# Reading a predicted interface, one mutation at a time

## The target and its site

The target is a PEP-CTERM sorting domain-containing protein from the bacterium *Zooshikella*. PEP-CTERM signals are short C-terminal segments thought to mark proteins for sorting at the cell envelope.

The target sequence: MKSVYKKIAGLTFALCATSAHAGLLSFEDINPGSNLDVINNYGGFSFGGDGPSLVFDASQQANGLKNAAIDGVNAVLNFSGHDIIMRWLGNSLINFDGGYWVSDSNDSLISFEGWRDGQQIFNSGMFTLNDTQATHIQLGWSQIDQIVIKTHSPTVWGMDALSFTQVPTPTTPALLMLGGLGLLLNRKRSTR

The binder is a minibinder of 88 residues, with strands and helices that supply its contacts.

The starting binder: MSKKYEVLEKYSFKSLDEFKDKVRELAEEYEAEEVEKSIEEIMEGAKSGIGQVILKLPDYPDIDILAAAQPLPDGELYVIMVAKVTEE

Predicted structure:
């Protein structure tokens, strides 16, 4: 009698404990070399905002953007003074860890917002970027589906090495096992 | 809903004059002074990095054309022109 409930509860717990999926946006597989291009979708994200997101070869730059690439040569820049909005396109939520940001030739003022289901959940406050080395910005935001990178100065900034994880979601078999457990527990209460 | 950017054109120019001619072609009814100002702005930015400018075109009064220019190692100028597209 009690061992059946332990087995069902154990199975249900194991089915709900799916693996998190780590992600790193390095941009290295988009456009190797010197060609500038627009990204609209990359790494499971859409890239929007009030300006385009531009992938570029940082090694070809003479200003602070030369420091934007953390691994390899590619990074992403904003259109001067404009925001970038990264929306997760998958069915899960994500945990967004952060990444690296640099200014082109002037100090850039940026801030971050974390959104879920059309509601702002997080706000980082202001960061001042520099053009001599990339700043590692660690947000550690959980269970969001959108990041807004707001630009508060008429400047260009570069970013690379954005780190995130997908939040596991229950599968259909796990939902059926939870429903079955609920029916078993409910029936036992009723026959008491 | 996400908004997208569509690349209208991608160019490599051998000279500033080729770029000027292309911008003037696209800007048809723009004031010549405004066109020249936009060209100067993007070229100044391109001296050290990525030059950028917003172009207003008479044939597309409700959209901005966002131009970005990257100098190439061989002395050419690589330019993309981008427009915003709203998804339903």
């Amino acid at each position: 009698m009690k061992s059946v409930y332990k087995k069902i509860a154990g199975l249900t717990f194991a089915l709900c404990a799916t693996s998190a999926h780590a992600g790193l946006l390095s941009f290295e597989d988009i456009n190797p070399g010197s060609n500038l291009d627009v990204i609209n979708n990359y790494g499971g994200f859409s890239f929007g905002g009030d300006g385009p997101s531009l992938v570029f070869d940082a090694s070809q730059q003479a200003n602070g953007l030369k420091n934007a690439a953390i691994d390899g040569v590619n990074a992403v820049l904003n259109f001067s003074g404009h925001d970038i909005i990264m929306r997760w396109l998958g069915n899960s939520l994500i945990n967004f860890d952060g990444g690296y940001w640099v200014s082109d030739s002037n100090d850039s003022l940026i801030s971050f917002e974390g959104w879920r289901d059309g509601q702002q959940i997080f706000n980082s406050g202001m960061f001042t970027l520099n053009d001599t080395q990339a700043t590692h910005i660690q947000l550690g935001w959980s269970q969001i589906d959108q990041i807004v990178i707001k630009t508060h100065s008429p400047t260009v900034w570069g970013m690379d090495a954005l780190s995130f994880t997908q939040v596991p979601t229950p599968t259909t078999p796990a939902l059926l096992m939870l429903g079955g457990l609920g029916l078993l527990l409910n029936r036992k209460r009723s026959t008491r | 809903m996400s908004k997208k950017y569509e690349v209208l054109e991608k160019y490599s120019f051998k000279s500033l004059d080729e770029f000027k001619d292309k911008v003037r072609e696209l800007a048809e009814e723009y004031e010549a002074e405004e066109v020249e100002k936009s060209i100067e702005e993007i070229m100044e930015g391109a001296k050290s990095g990525i030059g950028q400018v917003i172009l207003k075109l008479p044939d597309y009064p409700d959209i901005d054309i966002l131009a970005a220019a990257q100098p190439l190692p061989d002395g050419e100028l690589y330019v993309i022109m981008v427009a915003k597209v709203t998804e339903e």

The structures and the outcomes below are all computed, so real experiments could give different answers about binding.

The site mixes greasy and polar surface. The target's Leu36, Val38, Leu65, Leu77 and Phe79 offer hydrophobic patches. Between them lie a glycine-rich stretch (Gly48 to Gly51), several asparagines, and charged residues such as Asp37 and Arg87. In the starting model, the binder's strand 1 runs along target residues 37 to 40 and 49 to 52, while its strands 2, 3 and 4 cover Phe79 and Leu36. Each variant below is compared with the parent sequence, meaning the best design so far.

## Strand 4, strand 1 and the loop at Ile50

The first variant carries I80T, in the binder's strand 4, and is expected to be a much weaker binder than the parent sequence. Ile80 packs against the target's Leu36 and Asp37. Thr80 still touches Leu36 and adds a hydrogen bond to its backbone, but loses Asp37. The likely cost is hydrophobic bulk, which one new hydrogen bond does not seem to repay.

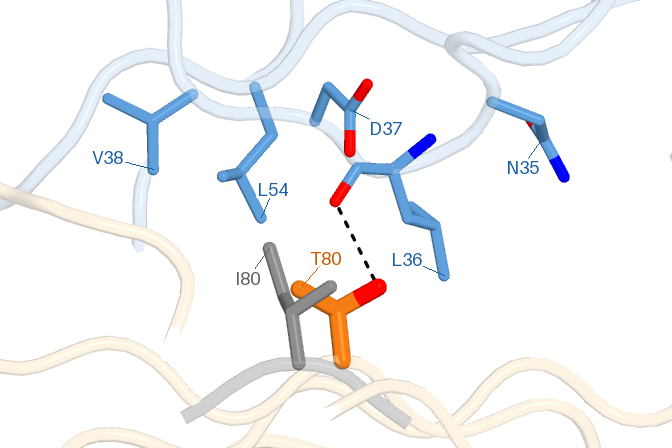
I80T on the binder, old side chain gray and new one orange, with the target's Asn35, Leu36, Asp37, Val38 and Leu54 in blue. Each close-up shows one of several predicted models, with close polar atoms joined by dashes; the description keeps to bonds found in a majority of the models.

The next variant combines I50Q, in a loop, with L66D, in strand 3. It is predicted to bind much more weakly, and the model no longer settles on a way for it to dock. In the parent sequence, Ile50 packs on the target's Leu36, Gln61 and Leu77, and Leu66 packs on Phe79. Both mutations put polar groups where greasy ones sat, a probable reason for the loss, though the pair cannot be separated.

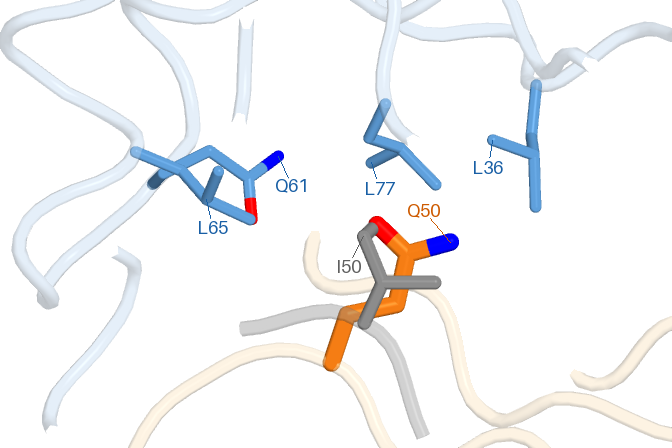
I50Q laid onto the earlier design's pose, with the target's Leu36, Gln61, Leu65 and Leu77.

Y5V, in strand 1, comes together with I80Q, in strand 4, and this variant is expected to be a weaker binder. Tyr5 packs on the target's Gly51 and Pro52 and hydrogen-bonds to the backbone of Gly49 and Gly51; Val5 only packs on Asp50. Gln80 hydrogen-bonds to Leu36's backbone and packs on Val38. Valine has neither the ring nor the hydroxyl of tyrosine, which may explain part of the drop, but Gln80 could contribute too.

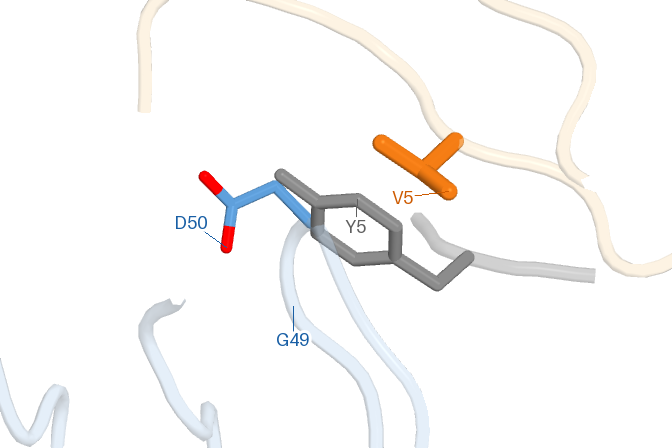
Y5V with the old binder laid onto the new pose, and the target's Gly49 and Asp50.

## Helix 1 and the strands near Phe79

V23I lies in helix 1, and the variant is expected to be a stronger binder than the parent sequence. Neither Val23 nor Ile23 has a steady contact with the target. The pose shifts, though: the binder's Ser2 now reaches the target's Gly48 and Gly49, and Lys3 pairs backbone to backbone with Gly49, while Ile50 loses its packing on Gln61 and Leu77. The contacts do not say why a helix residue would cause this. V23I is carried forward.

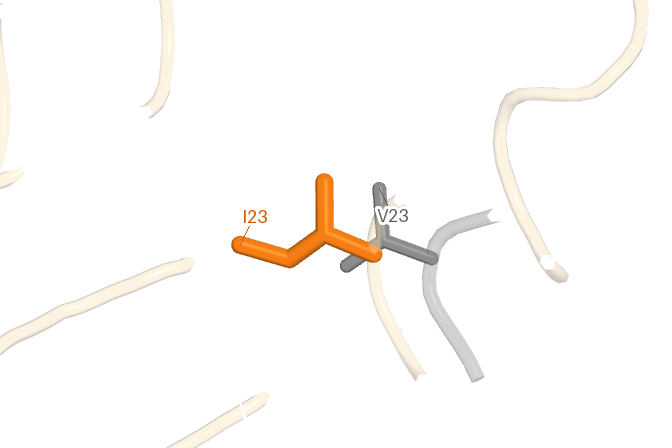
V23I in helix 1 of the binder, with no target residue close enough to be drawn.

Y5A and L66N come next, in strands 1 and 3, and the variant is predicted to be a much weaker binder, again with no settled pose. In the parent sequence, Tyr5 packs on the target's Val38, Gly51 and Pro52, and Leu66 packs on Pro52 and Phe79. The two mutations remove a large ring and a greasy side chain from neighbouring ground, so lost hydrophobic cover is a reasonable reading. Neither can be blamed alone.

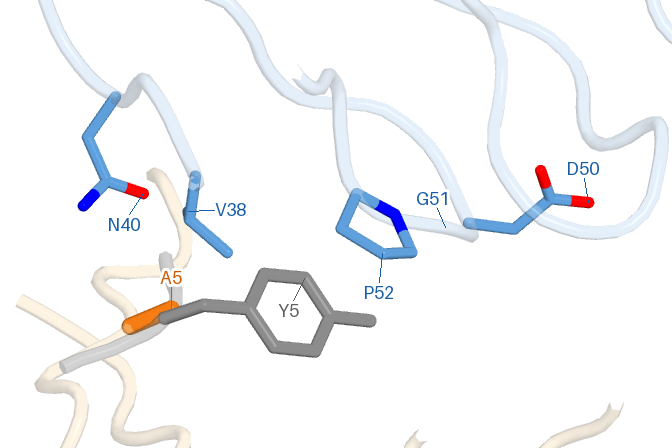
Y5A laid onto the earlier design's pose, with the target's Val38, Asn40, Asp50, Gly51 and Pro52.

M1G, at the start of the chain, is paired with I54L, in strand 2, and the variant is expected to bind more strongly. Residue 1 only grazes the target's Gly49 before and after. Leu54 keeps Ile54's packing on Phe79 but drops Ser80. Elsewhere, the binder's Ser12 swaps a hydrogen bond from Asn35 to Ser34, and Gln70 gains one to Gln61. These changes are too mixed to explain the gain, or to credit either mutation. Both are carried forward.

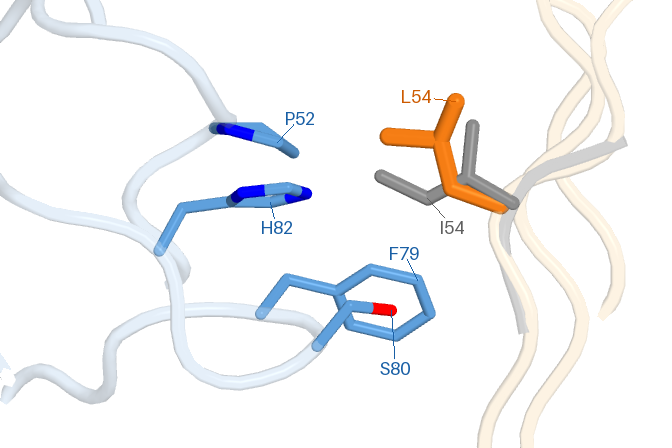
I54L in strand 2 of the binder, with the target's Pro52, Phe79, Ser80 and His82.

## Strand 3 and the start of strand 1

In strand 3, L66I is joined by A67K, and this variant is expected to be a weaker binder. Ile66 packs on the same target residues as Leu66, Pro52 and Phe79, and residue 67 stays at the edge of Phe79. The visible losses are nearby: the binder's Ala68 no longer packs on Phe79, and Ser12 loses its hydrogen bond to Ser34. Why such similar contacts should fare worse is not clear from the model.

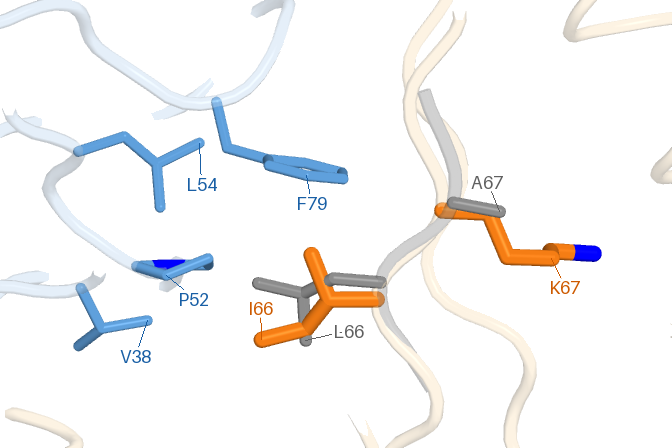
L66I and A67K in strand 3 of the binder, with the target's Val38, Pro52, Leu54 and Phe79.

K4H and V7I both fall in strand 1, and together they are predicted to make a much weaker binder. Lys4 packs on the target's Asn40, hydrogen-bonds to its backbone, and hydrogen-bonds to Asn41; His4 has no steady contact. Ile7 still packs on Val38, as Val7 did. The pose also shifts, and Ser2 and Lys3 lose their hold on Gly48 and Gly49. Histidine is shorter than lysine and may not reach the asparagines, although V7I is not cleared.

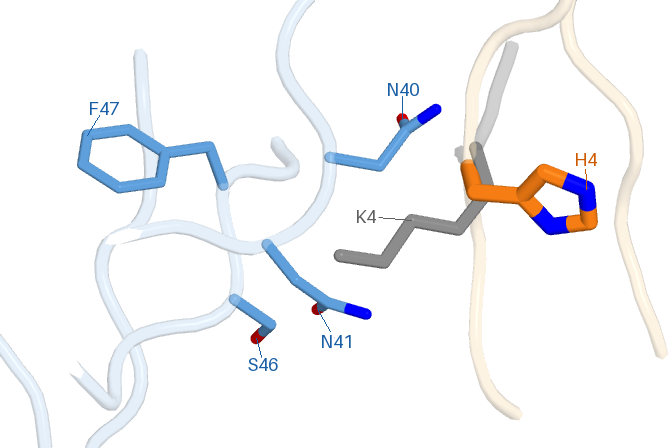
K4H in strand 1 of the binder, with the target's Asn40, Asn41, Ser46 and Phe47.

I50G, in the loop, is combined with A67R, in strand 3, giving a variant expected to be a weaker binder than the parent sequence. Ile50 packs on the target's Leu65, while Gly50 merely grazes Ser80 and Val156. Arg67, like Ala67, sits at the edge of Phe79, and Ala68 again loses its packing there. Glycine has no side chain to cover a leucine, a plausible part of the cost, with A67R a possible second part.

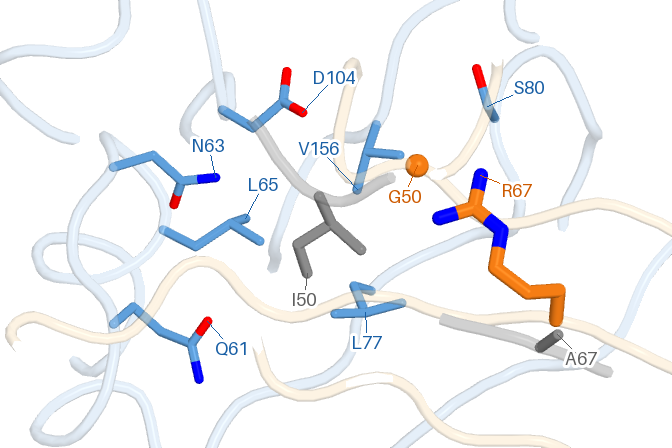
I50G and A67R on the binder, with the target's Gln61, Asn63, Leu65, Leu77, Ser80, Asp104 and Val156.

K3R, in strand 1, and L66V, in strand 3, produce a variant that is expected to bind much more weakly. Val66 still packs on the target's Pro52 and Phe79. Lys3 pairs with Gly49 through its backbone, and Arg3 does not; the pose shifts, and Ser2 and Lys4 lose hydrogen bonds to the backbones of Gly49 and Asn40. Valine is smaller than leucine and may fill the patch less well, but the shift cannot be assigned to either mutation.

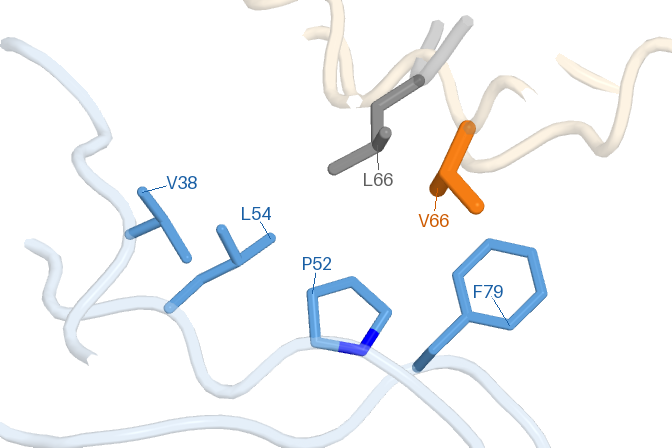
L66V in strand 3 of the binder, with the target's Val38, Pro52, Leu54 and Phe79.

S2L and K4R sit close together at the start of the chain, and their variant is predicted to be a much weaker binder. Ser2 packs on the target's Gly48 and hydrogen-bonds to the backbone of Gly49; Leu2 packs on Arg87 instead. Arg4 keeps Asn40 and Asn41 but loses the hydrogen bond to Asn40's backbone. The pose shifts, and Lys3 no longer pairs with Gly49. Leucine cannot make serine's side-chain hydrogen bond, which may matter here, though K4R may matter as well.

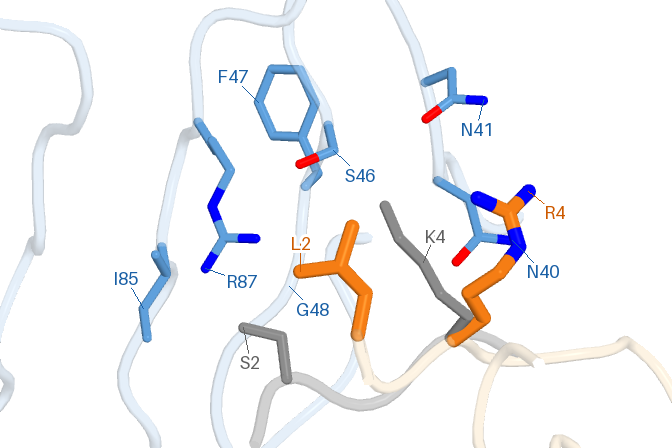
S2L and K4R on the binder, with the target's Asn40, Asn41, Ser46, Phe47, Gly48, Ile85 and Arg87.

## Strand 2, helix 2 and the outer turns

L54F, in strand 2, arrives with P73E, in a loop, and the variant is expected to be a stronger binder than the parent sequence. Leu54 packs on the target's Phe79 alone, whereas Phe54 packs on Pro52, Phe79, Ser80 and His82. Glu73 pairs backbone to backbone with Gln60, which Pro73 only grazed. A larger aromatic side chain can cover more of this patch, and proline lacks the backbone NH that such pairing often uses, so either mutation could help. Both are carried forward.

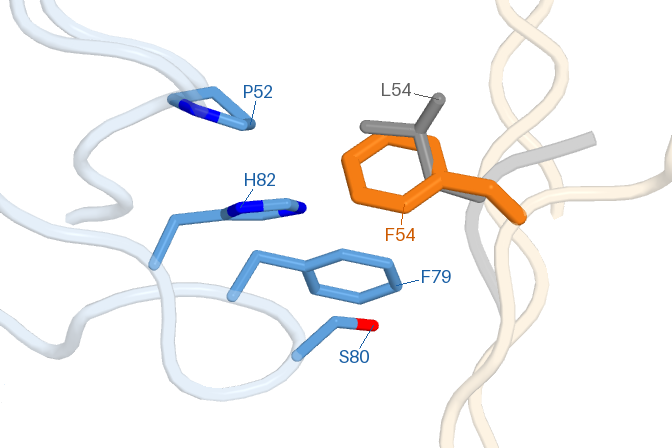
L54F in strand 2 of the binder, with the target's Pro52, Phe79, Ser80 and His82.

S48D, in helix 2, gives a variant with no clear change in expected binding. Ser48 lies lightly against the target's Asn63, Asp104 and Ser105. Asp48 packs on Ser105 and hydrogen-bonds to it through its backbone. The added contact may be offset by placing a negative charge near Asp104.

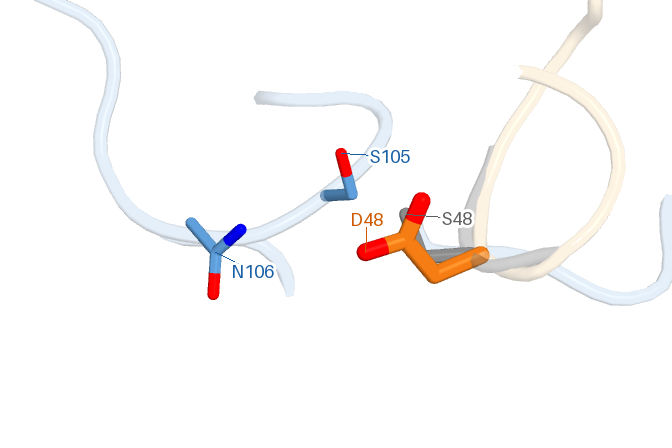
S48D in helix 2 of the binder, with the target's Ser105 and Asn106.

D74E, in a loop, and L77K, in strand 4, make a variant that is expected to be a weaker binder. Residue 74 has no steady contact either way. Leu77 packs on the target's Ser34, and Lys77 does not. The binder's Lys3 also loses its packing on Asp50. Losing leucine's contact is the simplest explanation, but the variant does not isolate it.

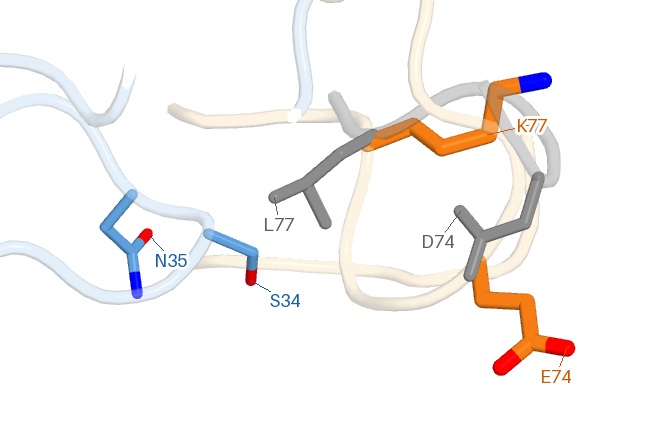
D74E and L77K on the binder, with the target's Ser34 and Asn35.

E31G lies in a loop away from the target, and the variant is expected to bind about as well as the parent sequence. Position 31 touches nothing on the target before or after. The model does show the binder's Glu73 forming a salt bridge with the target's Lys66, without a clear benefit.

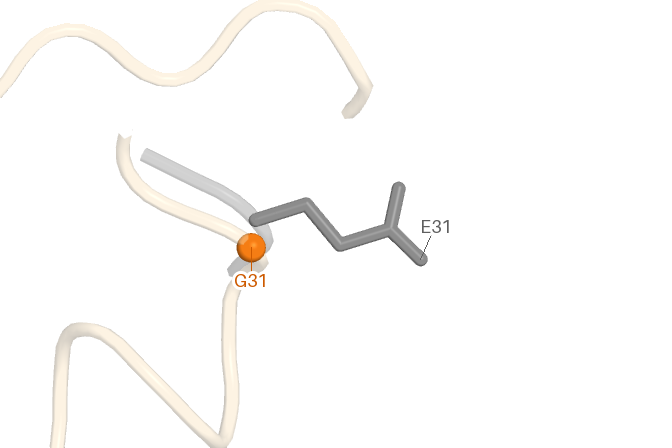
E31G in a loop of the binder, with no target residue close enough to be drawn.

L66H, in strand 3, is tested by itself, and the variant is predicted to be a much weaker binder. His66 packs on the target's Pro52 as well as Phe79, so local contact is not lost. The pose shifts, however: Ser2 loses its hydrogen bond to Gly49, and Lys3 loses both its pairing with Gly49 and its packing on Asp50. Histidine is more polar than leucine, which may suit this greasy patch poorly.

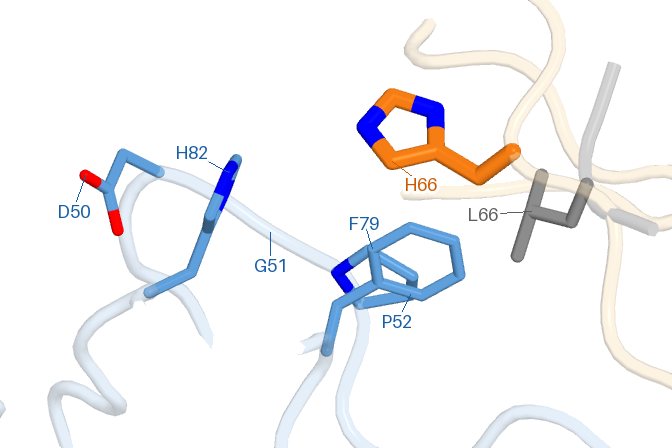
L66H in strand 3 of the binder, with the target's Asp50, Gly51, Pro52, Phe79 and His82.

The best design is therefore the variant with L54F and P73E, built on the earlier gains. Against the starting binder it carries M1G, V23I, I54F and P73E, and it is expected to be a much stronger binder.

The final binder: GSKKYEVLEKYSFKSLDEFKDKIRELAEEYEAEEVEKSIEEIMEGAKSGIGQVFLKLPDYPDIDILAAAQPLEDGELYVIMVAKVTEE

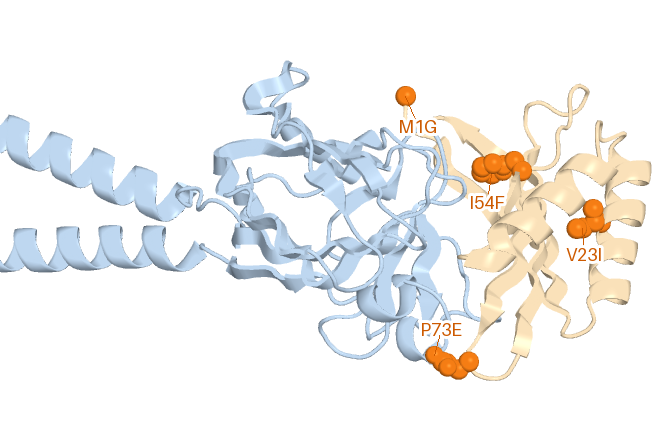
The whole final complex, target pale blue and binder pale orange, with the side chains that differ from the start as orange spheres.

## What this target wants from a binder

The predictions favor a greasy, well-filled surface over the target's Phe79 and Pro52. At position 66, leucine outlasts every replacement tried. Histidine fails there by itself; aspartate, asparagine, isoleucine and valine also fare worse, but always beside a second mutation. At position 54, the moves to leucine and then phenylalanine both accompany gains, so a large hydrophobic side chain looks favorable, with the partner mutations sharing any credit.

Around the target's Leu36 and Leu65, the predictions favor isoleucine at positions 80 and 50. Threonine at 80 is costly alone, and the other polar or missing side chains fail in pairs. Leucine at 77, next to Ser34, looks better than lysine, with the same caution.

Along strand 1, the model favors tyrosine at 5, against Gly51 and Pro52, and lysine at 4, beside Asn40 and Asn41. Small serine at 2 and lysine at 3 appear to help the chain lie along Gly48 and Gly49. Every test of these four positions involved a second mutation, so this advice is softer.

What to avoid, then, is polar or undersized side chains in the greasy patches, and changes that disturb the start of strand 1. Positions 31 and 48 seem tolerant of the single changes tried. V23I is a reminder that a residue without target contacts can still matter, for reasons the contacts do not show.